# Side-chain swaps in an antibody against a head decoration protein

An arginine touched by two heavy-chain loops marks this site on the head decoration protein from Hyphomicrobiales. The binder is an antibody Fv. Nothing here is measured: all structures and outcomes are computational predictions.

Target: MATTFESPVYPSDWLKHEADSYYSRDTAIIASGSGLLVSGTVLAQVSATGKYVPAAATGSDGSQIATAILLTPVDATASDAPAVIVARHAIVSHAGLTYGSTITDATKRAAAHGQLKAAGILVRQGA

Starting design: VH: EVTLKESGPALVKPTQTLTLTCTFSGFDSSLAYVLAGWIRQPPGKALEWLANIYSTGEKAYNPSLKNRLTISKDTSKNQVVLTMTNMDPVDTATYYCARILRRALAVWGQGTMVTVSS VL: DIQMTQSPSSLSASVGDRVTITCLASEDIYNALAWYQQKPGKAPKLLIYAAAYLESGVPSRFSGSGSGTDYTLTISSLQPEDFATYYCQQYWSDSWTFGGGTKVEIK

Predicted structure:
């Protein structure tokens, strides 16, 4: 039995629209060592493993490219954790997103938004 | 390191149904979390996308192939399966499977040649 | 469907040349574009994703650029192993499409 924690951030805080029939979503693995992650966390996919981590501002392993947003909160501190992610065809609110510790300023956040846009996830103010 | 290998018949007669399998090996997670696609290439011609299957089981198909395609996963065998009905000589091609990472076709199998003739 | 028009269909170049290949989408694809390299008898290999991001292990002489409908693959100094056919591919829509390919040959 997997345990998840209740997040103070709910999908309605950031997910404003998604494609019909939930084509916007994938099931995914969040990599061990990612810690406690809330709904709305901006994620990247590690190339070698295909697992997701919080997106980083820099890197070379794929973690530097934002490509998804965490839908279901998870605890990936000690072990890999299954999750649902929004991976495409969605409109999300900027205000509801959570960023990893290396995405520290507006320039880095804008870069992540451009990366999400290429995945089909549009980040909008006040949407 | 993740590898993919396509398998299926090398020769198919017109009107028959083609079934191809893509076997994944060398990774430590369930195929249930893998996104995969199928692509073909007629001899000397460009690549043509056929189908994707997503981790949720959702699917997308090339609309020009008019419901001839079915993609599925068999997670117990680490296989992604493509079925194509009513084969015709114009469907002669090399068929590839690929793993999708960051929405791109990141890891490809070596391909399997399928010839459709009487 | 989003059509991808790739040009030129072939080109001849010498080792050391700067090579530019273009890909035109029939509508905006918002940088959801990949580039692939394919050598004769081999499967394609991913070079670039999201228009400009190099896949791991791809030499830095390869670069991608562009936005909207117009995208470019550049090889800054062509090497002998770069003689191949190159394909662009959009993944913005649910119906993925490839360009027609560009064959890069020895002059």
């Amino acid at each position: 039995m997997a345990t998840t924690f209740e997040s103070p951030v709910y999908p309605s805080d950031w997910l404003k629209h998604e494609a019909d029939s939930y084509y916007s979503r994938d099931t995914a693995i969040i990599a061990s060592g990612s810690g406690l992650l809330v709904s709305g966390t901006v994620l990247a996919q590690v190339s070698a493993t295909g697992k997701y981590v919080p997106a980083a501002a820099t890197g070379s392993d794929g973690s530097q490219i934002a490509t998804a947003i965490l839908l279901t909160p998870v605890d990936a501190t000690a072990s890999d954790a299954p999750a649902v992610i929004v991976a495409r065809h969605a409109i999300v609110s900027h205000a509801g997103l959570t960023y990893g510790s290396t995405i520290t300023d507006a320039t880095k956040r804008a870069a992540a938004h451009g990366q999400l846009k290429a995945a089909g996830i549009l980040v909008r103010q006040g949407a | 390191e993740v590898t993919l290998k396509e398998s299926g018949p090398a020769l198919v007669k017109p009107t028959q149904t083609l079934t191809l399998t893509c076997t994944f090996s060398g990774f430590d997670s369930s195929l249930a979390y893998v996104l995969a696609g199928w692509i073909r290439q007629p001899p000397g011609k460009a690549l043509e996308w056929l189908a994707n299957i997503y981790s949720t089981g959702e699917k997308a198909y090339n609309p020009s192939l008019k419901n001839r395609l079915t993609i599925s996963k068999d997670t117990s065998k680490n296989q992604v399966v493509l079925t194509m009905t009513n084969m015709d000589p114009v469907d002669t091609a090399t068929y590839y499977c690929a793993r999708i990472l960051r929405r791109a076709l990141a890891v490809w199998g070596q391909g399997t040649m399928v010839t459709v003739s009487s | 469907d989003i059509q991808m028009t790739q040009s030129p269909s072939s080109l001849s170049a010498s080792v050391g040349d700067r090579v530019t290949i273009t890909c035109l989408a029939s509508e905006d694809i918002y940088n959801a574009l990949a580039w692939y390299q394919q050598k004769p008898g081999k499967a394609p290999k991913l070079l670039i994703y999201a228009a400009a991001y190099l896949e791991s292990g791809v030499p830095s002489r390869f670069s991608g650029s562009g936005s909207g409908t117009d995208y470019t693959l550049t090889i800054s100094s062509l090497q002998p192993e770069d003689f191949a056919t190159y394909y662009c591919q959009q993944y913005w829509s649910d119906s993925w499409t490839f360009g027609g390919g560009t064959k890069v040959e020895i002059k």

H: and L: mark the binder's heavy and light chains, and unprefixed residues belong to the target. Numbering is sequential along each chain.

## H:S55Y

Problem: H:Ser55 in CDR-H2 rests on Thr27, hydrogen-bonding to its backbone and side chain. How does tyrosine fare here?

Solution: The mutant ranks lower than the start, which is retained. The tyrosine cannot be placed reliably, but its ring probably needs more room than this close contact allows.

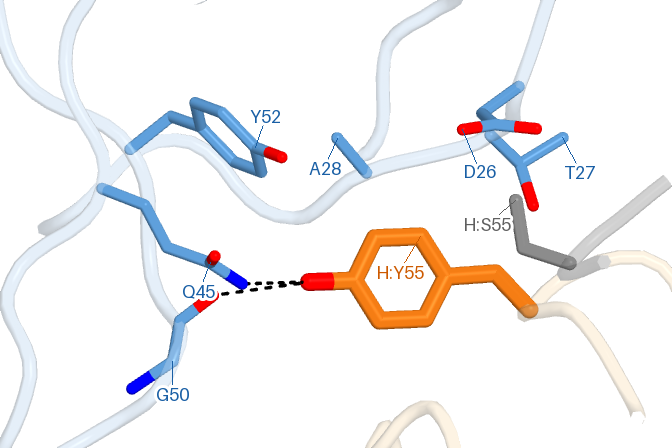
H:S55Y beside Thr27, with the old side chain gray, the new one orange and target residues blue. In every panel, a dashed line is a polar contact in that particular model; only those that persist from model to model count as bonds in the text.

## H:L35N

Problem: H:Leu35 in CDR-H1 lies against Asp26, on a target strand. What does asparagine do?

Solution: It ranks far higher and becomes the best design so far. H:Asn35 hydrogen-bonds to Asp26, and the H:Ala32 backbone gains a bond to Thr27. An amide likely suits the charged carboxylate better than a hydrocarbon of similar size.

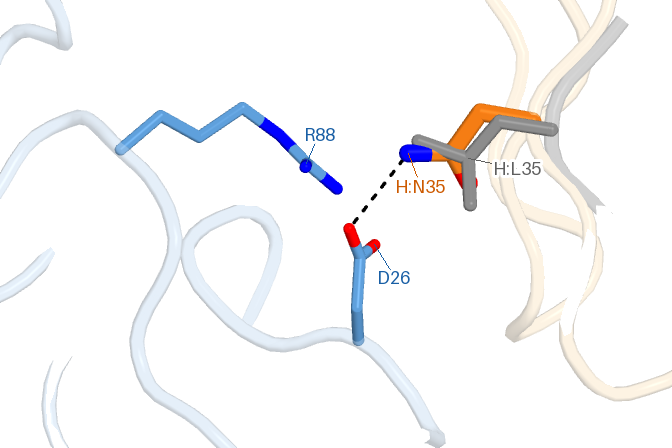
H:L35N with Asp26 and Arg88.

## H:R103M

Problem: H:Arg103 in CDR-H3 contacts Arg88 and Ala119 and hydrogen-bonds to the Ala119 backbone. What follows a swap to methionine?

Solution: The mutant ranks far lower and is dropped. Methionine only grazes Arg88 and cannot donate a side-chain hydrogen bond, so it may be a poor partner for the nearby backbone.

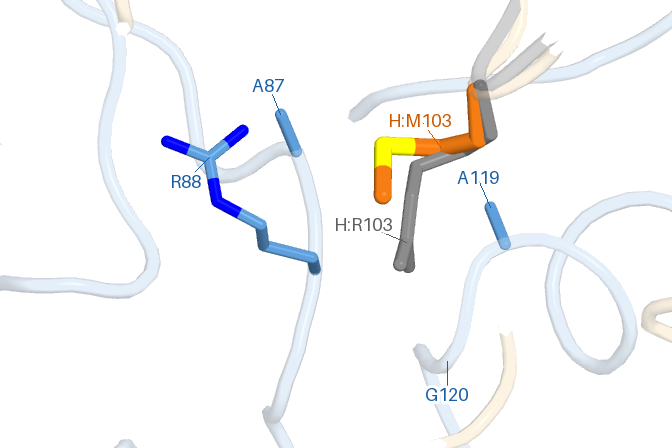
H:R103M with Arg88 and Ala119.

## H:T56S

Problem: H:Thr56 in CDR-H2 sits against Asp26. How does serine, one methyl group smaller, compare?

Solution: The two rank about the same, and threonine stays. Serine hydrogen-bonds to the Arg25 backbone and L:Ala32 meets Ala118, but H:Ser55 loses packing and a bond with Thr27. These changes may cancel.

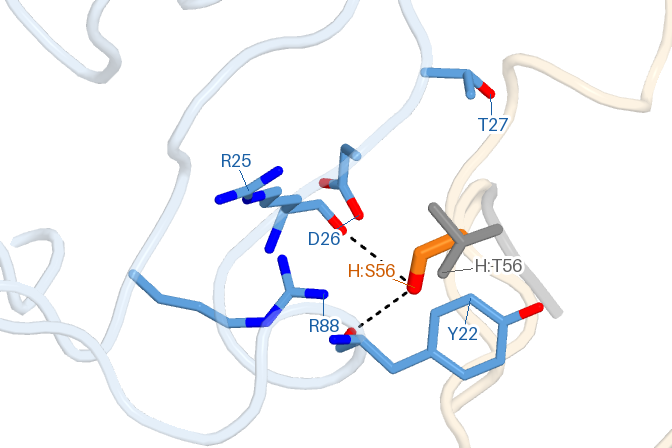
H:T56S with Arg25, Asp26 and Thr27.

## H:Y54E + H:T56R

Problem: In CDR-H2, H:Tyr54 leans on Arg88 and H:Thr56 on Asp26. What if each takes the charge opposite to its partner's?

Solution: The pair ranks far lower and is discarded. H:Glu54 forms a salt bridge with Arg88 but lies near the negative Asp26. H:Arg56 bonds to the Tyr22 and Arg25 backbones, while H:Arg103 loses its bond to Ala119. Repulsion and disturbed neighbors may outweigh the gains, though neither swap can be blamed alone.

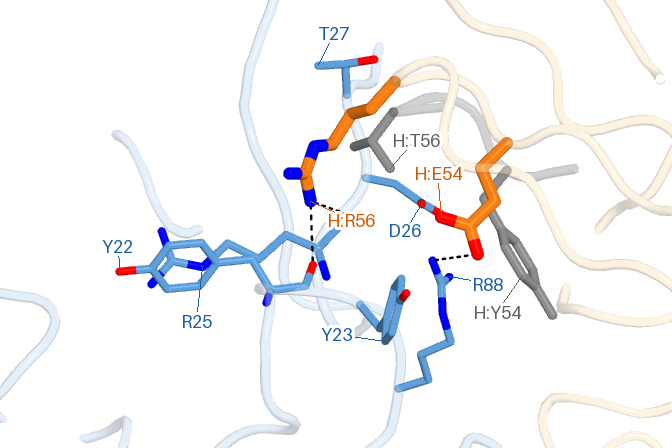
H:Y54E + H:T56R with Tyr22, Arg25, Asp26 and Arg88.

## H:Y54L

Problem: What happens when only H:Tyr54, the ring against Arg88, changes to leucine?

Solution: This mutant ranks far lower, so tyrosine remains. Leucine still touches Arg88 and also reaches Tyr23, so the contacts do not explain the drop. Perhaps arginine's flat, positive tip prefers an aromatic partner.

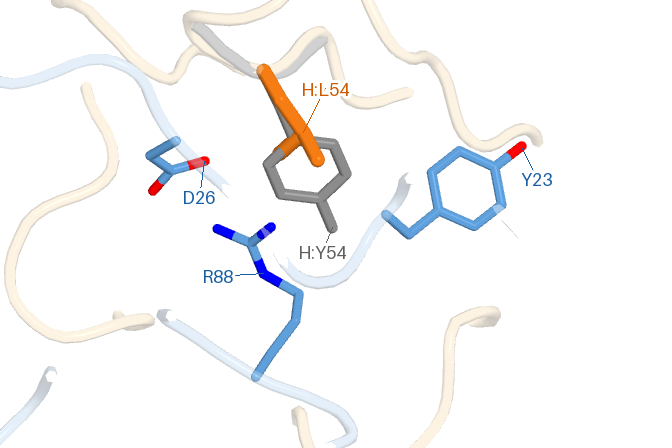
H:Y54L with Tyr23 and Arg88.

## H:L101M

Problem: H:Leu101 in CDR-H3 rests against Gln45 and Ser47. Does methionine change the ranking?

Solution: It ranks about level, and leucine is kept. Methionine touches the same residues, suggesting that either nonpolar side chain can cover this patch.

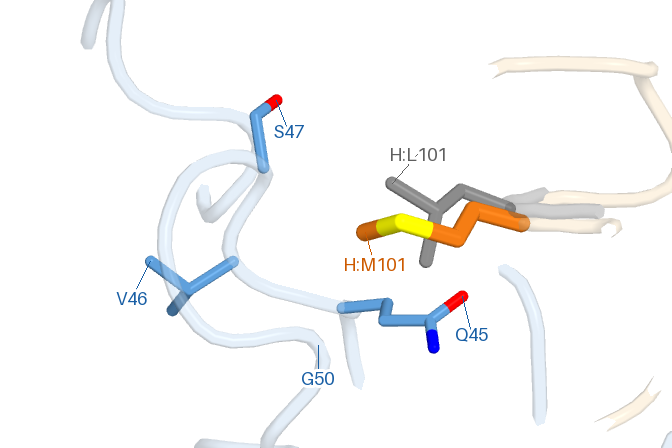
H:L101M with Gln45 and Ser47.

## H:R99Y

Problem: H:Arg99 in CDR-H3 just brushes Thr49 and Gly50. What is the effect of tyrosine?

Solution: Tyrosine ranks lower and is set aside. It brushes the same residues, and H:Ser55 gains contact with Asp26, leaving the decline unexplained. The arginine might help shape its own loop.

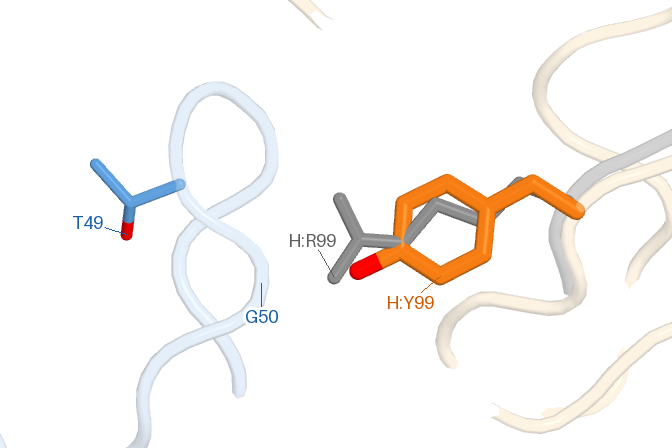
H:R99Y with Thr49 and Gly50.

## H:T56W

Problem: H:Thr56 touches Asp26. How does tryptophan fare in its place?

Solution: It ranks far lower, and threonine stays. No reliable pose emerges. Crowding is plausible, since serine is tolerated here while the mutant containing the long arginine also falls.

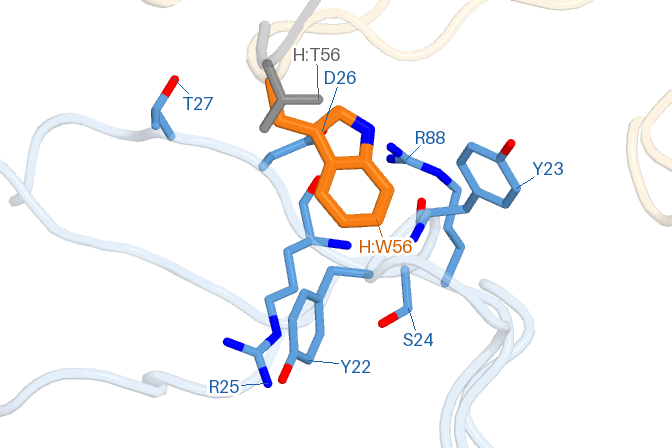
H:T56W laid onto the earlier design's pose, near Tyr22, Arg25 and Asp26.

## L:Y30N

Problem: L:Tyr30 in CDR-L1 lies against Lys117, on a target helix. What comes of asparagine here?

Solution: The mutant ranks higher, so this swap joins H:L35N in the best design so far. Asparagine keeps the contact and adds a hydrogen bond to Lys117. Its amide oxygen is probably well placed for lysine's charged tip.

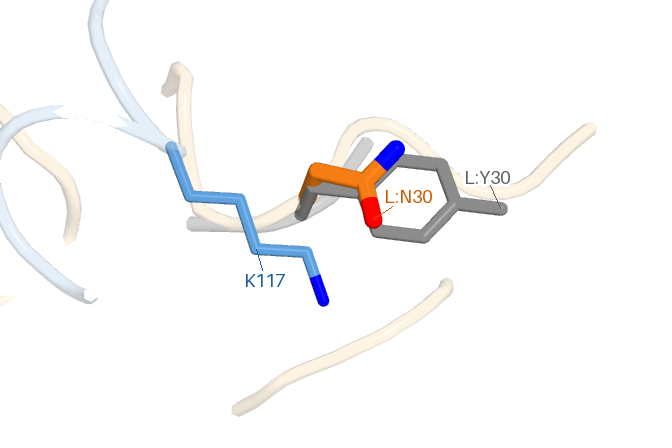
L:Y30N with Lys117.

## H:Y33H

Problem: H:Tyr33 in CDR-H1 covers Thr27, Ala28, Ile29 and Pro82. How does histidine compare?

Solution: Histidine ranks lower and is not kept. It hydrogen-bonds to Thr27 but loses Ala28 and Pro82, and the H:Ala32 backbone bond disappears. Broad coverage of this largely nonpolar patch seems worth more than the new bond.

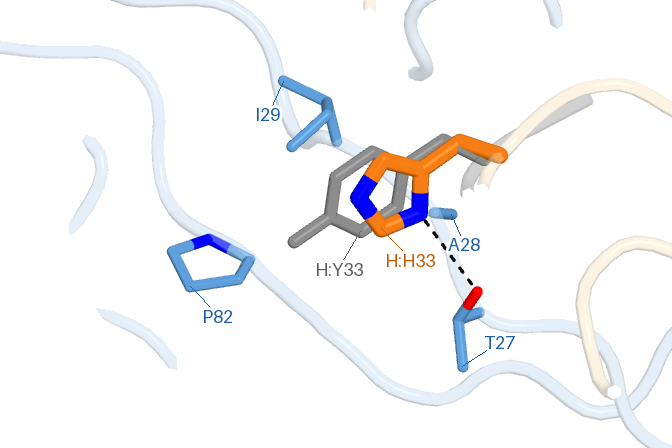
H:Y33H with Thr27, Ala28, Ile29 and Pro82.

## H:R103N + L:D94R

Problem: H:Arg103 contacts Arg88 and bonds to the Ala119 backbone, while L:Asp94 in CDR-L3 touches Tyr23 and bonds to His89. What if they become asparagine and arginine, respectively?

Solution: Together they rank higher, and both enter the best design so far. H:Asn103 only skims Thr67, Ala87, Arg88 and Ala119. L:Arg94 stays against Tyr23, which H:Tyr54 now also reaches, and the L:Trp92 backbone takes over bonding to His89. H:Glu58 ends up near the like-charged Asp20. The gain may come from the interface resettling, and neither swap can be credited alone.

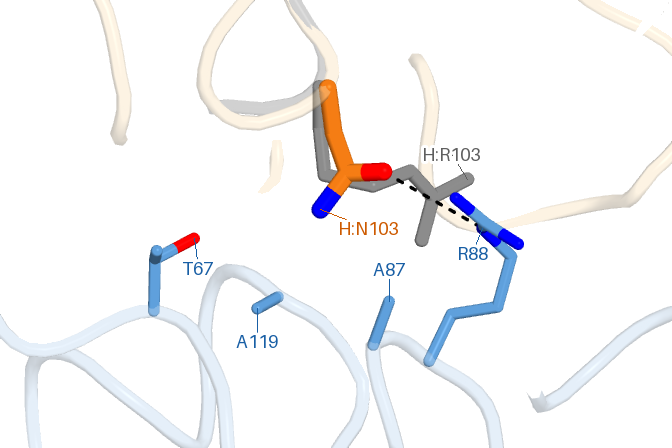
H:R103N with Thr67, Ala87, Arg88 and Ala119.

## H:N35F + L:N30D

Problem: H:Asn35 hydrogen-bonds to Asp26, and L:Asn30 now simply rests on Lys117. What do phenylalanine and aspartate do in their respective places?

Solution: They rank far lower, so both asparagines stay. H:Phe35 touches Asp26 without bonding, and L:Asp30 meets Lys117 without a salt bridge. H:Ala32 and H:Arg102 lose hydrogen bonds, though H:Arg99 gains one. A nonpolar group beside Asp26 is a likely cost, as with leucine, but the swaps are not separated.

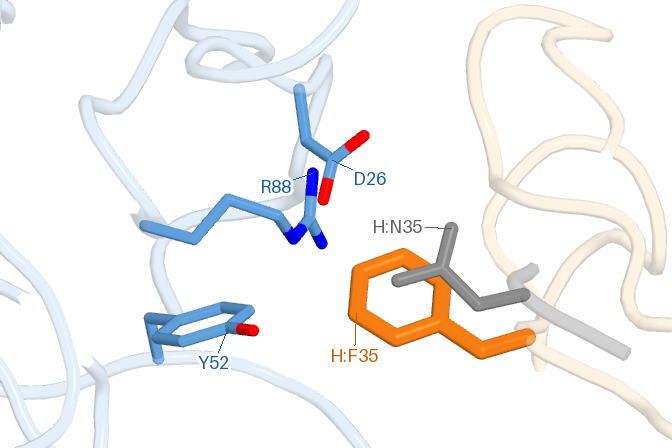
H:N35F with Asp26, Tyr52 and Arg88.

## H:D28L

Problem: H:Asp28 in CDR-H1 forms a salt bridge with Lys51 in the starting design but now hardly reaches it. What does leucine change?

Solution: The rank is essentially unchanged, and aspartate remains. Leucine makes no lasting target contact, so this position probably contributes little by now.

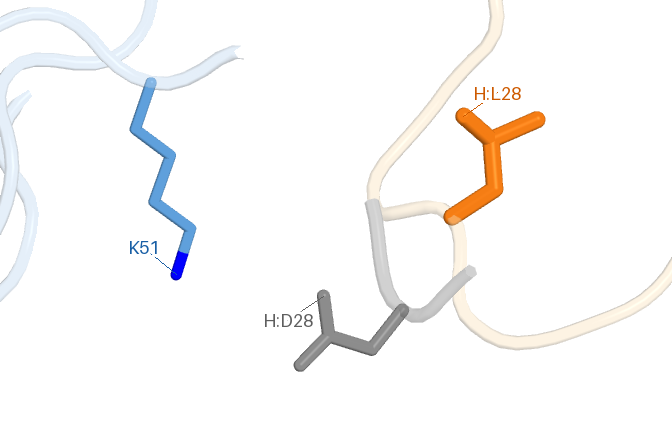
H:D28L with Lys51.

## H:Y54W + L:R94F

Problem: H:Tyr54 contacts Tyr23 and Arg88, and L:Arg94 also touches Tyr23. How do tryptophan and phenylalanine, respectively, compare?

Solution: The mutant ranks lower and is dropped. H:Trp54 keeps Arg88 but loses Tyr23, while L:Phe94 touches Tyr23 and His89. Hydrogen bonds from L:Trp92 to His89 and from H:Arg102 to the Gln45 backbone vanish. Either ring could be displacing its neighbors.

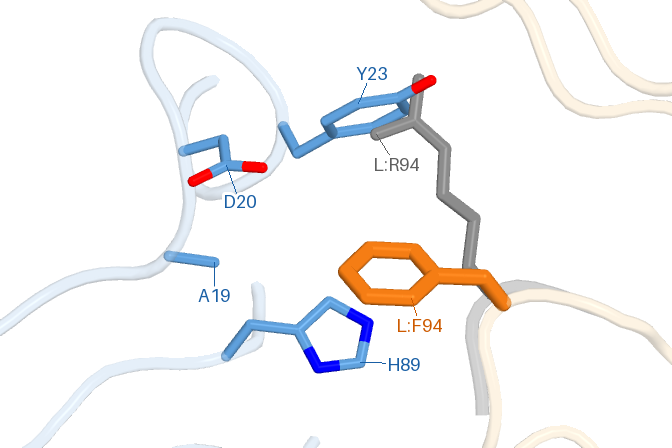
L:R94F with Tyr23 and His89.

## H:N103Y + L:R94W

Problem: H:Asn103 lightly touches Thr67, Ala87, Arg88 and Ala119, and L:Arg94 lies on Tyr23. What happens with tyrosine at the first and tryptophan at the second?

Solution: This pair ranks far lower, and neither swap is kept. H:Tyr103 bonds to the Thr67 and Ala87 backbones, and L:Trp94 contacts Tyr23 and Arg88, while H:Tyr54 loses Tyr23. The added contacts do not explain the fall, though the bulky rings may bring strain.

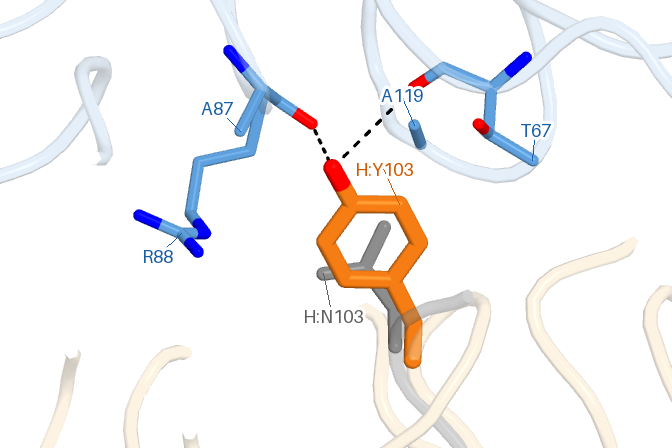
H:N103Y with Thr67, Ala87 and Ala119.

## L:Y53A

Problem: L:Tyr53 in CDR-L2 lies against Ile65 and Gln115. What follows trimming it to alanine?

Solution: The mutant ranks about equal, and tyrosine is retained. Alanine keeps Ile65 but loses Gln115, while H:Ser55 gains a hydrogen bond and H:Arg102 loses one. The ring appears dispensable.

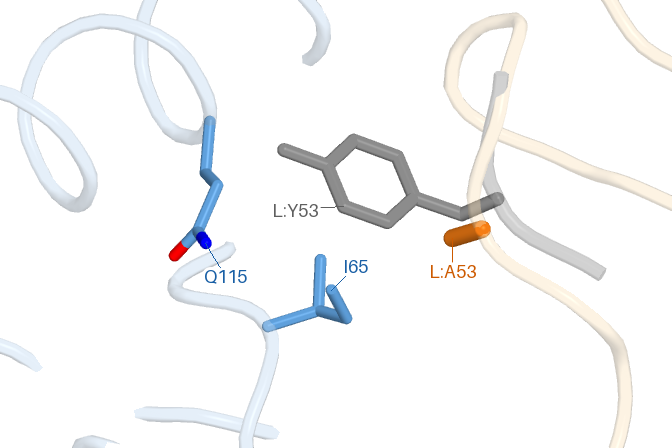
L:Y53A with Ile65 and Gln115.

## What this target wants from a binder

The best design overall carries H:L35N + H:R103N + L:Y30N + L:D94R. It ranks far higher than the start, and its interface is predicted with confidence.

Final design: VH: EVTLKESGPALVKPTQTLTLTCTFSGFDSSLAYVNAGWIRQPPGKALEWLANIYSTGEKAYNPSLKNRLTISKDTSKNQVVLTMTNMDPVDTATYYCARILRNALAVWGQGTMVTVSS VL: DIQMTQSPSSLSASVGDRVTITCLASEDINNALAWYQQKPGKAPKLLIYAAAYLESGVPSRFSGSGSGTDYTLTISSLQPEDFATYYCQQYWSRSWTFGGGTKVEIK

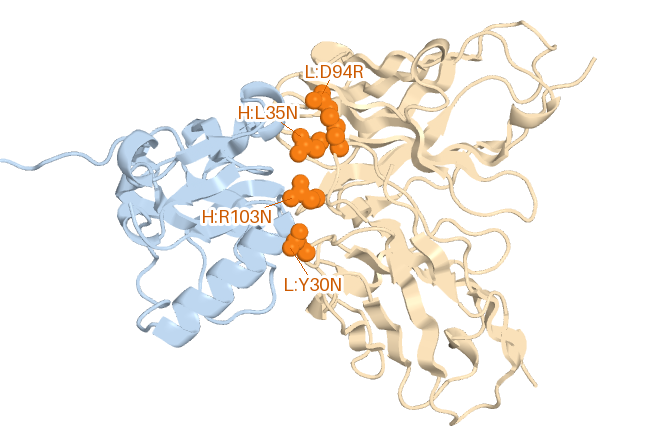
The final complex, with the target pale blue, the binder pale orange and side chains that differ from the start as orange spheres.

Along the strand from Asp26 to Ile29, the predictions favor an amide at H:35 to bond with Asp26, a broad tyrosine ring at H:33, and small hydroxyl side chains at H:55 and H:56. They prefer tyrosine at H:54 against Arg88 and Tyr23, and asparagine at L:30 facing Lys117. H:Asn103 and L:Arg94 are supported only as a pair. H:Arg102 bonds to Gln45 and Ser47 in the model, and L:Trp92 to His89, but neither is varied.

The swaps at H:28, H:101 and L:53 are tolerated, whereas H:Arg99 is better kept despite its slight contact. The predictions disfavor nonpolar side chains at H:35, bulk at H:55 or H:56, methionine at H:103, and large rings at H:103 and L:94 together. An extra hydrogen bond or salt bridge does not ensure better predicted binding, especially when neighboring contacts are lost.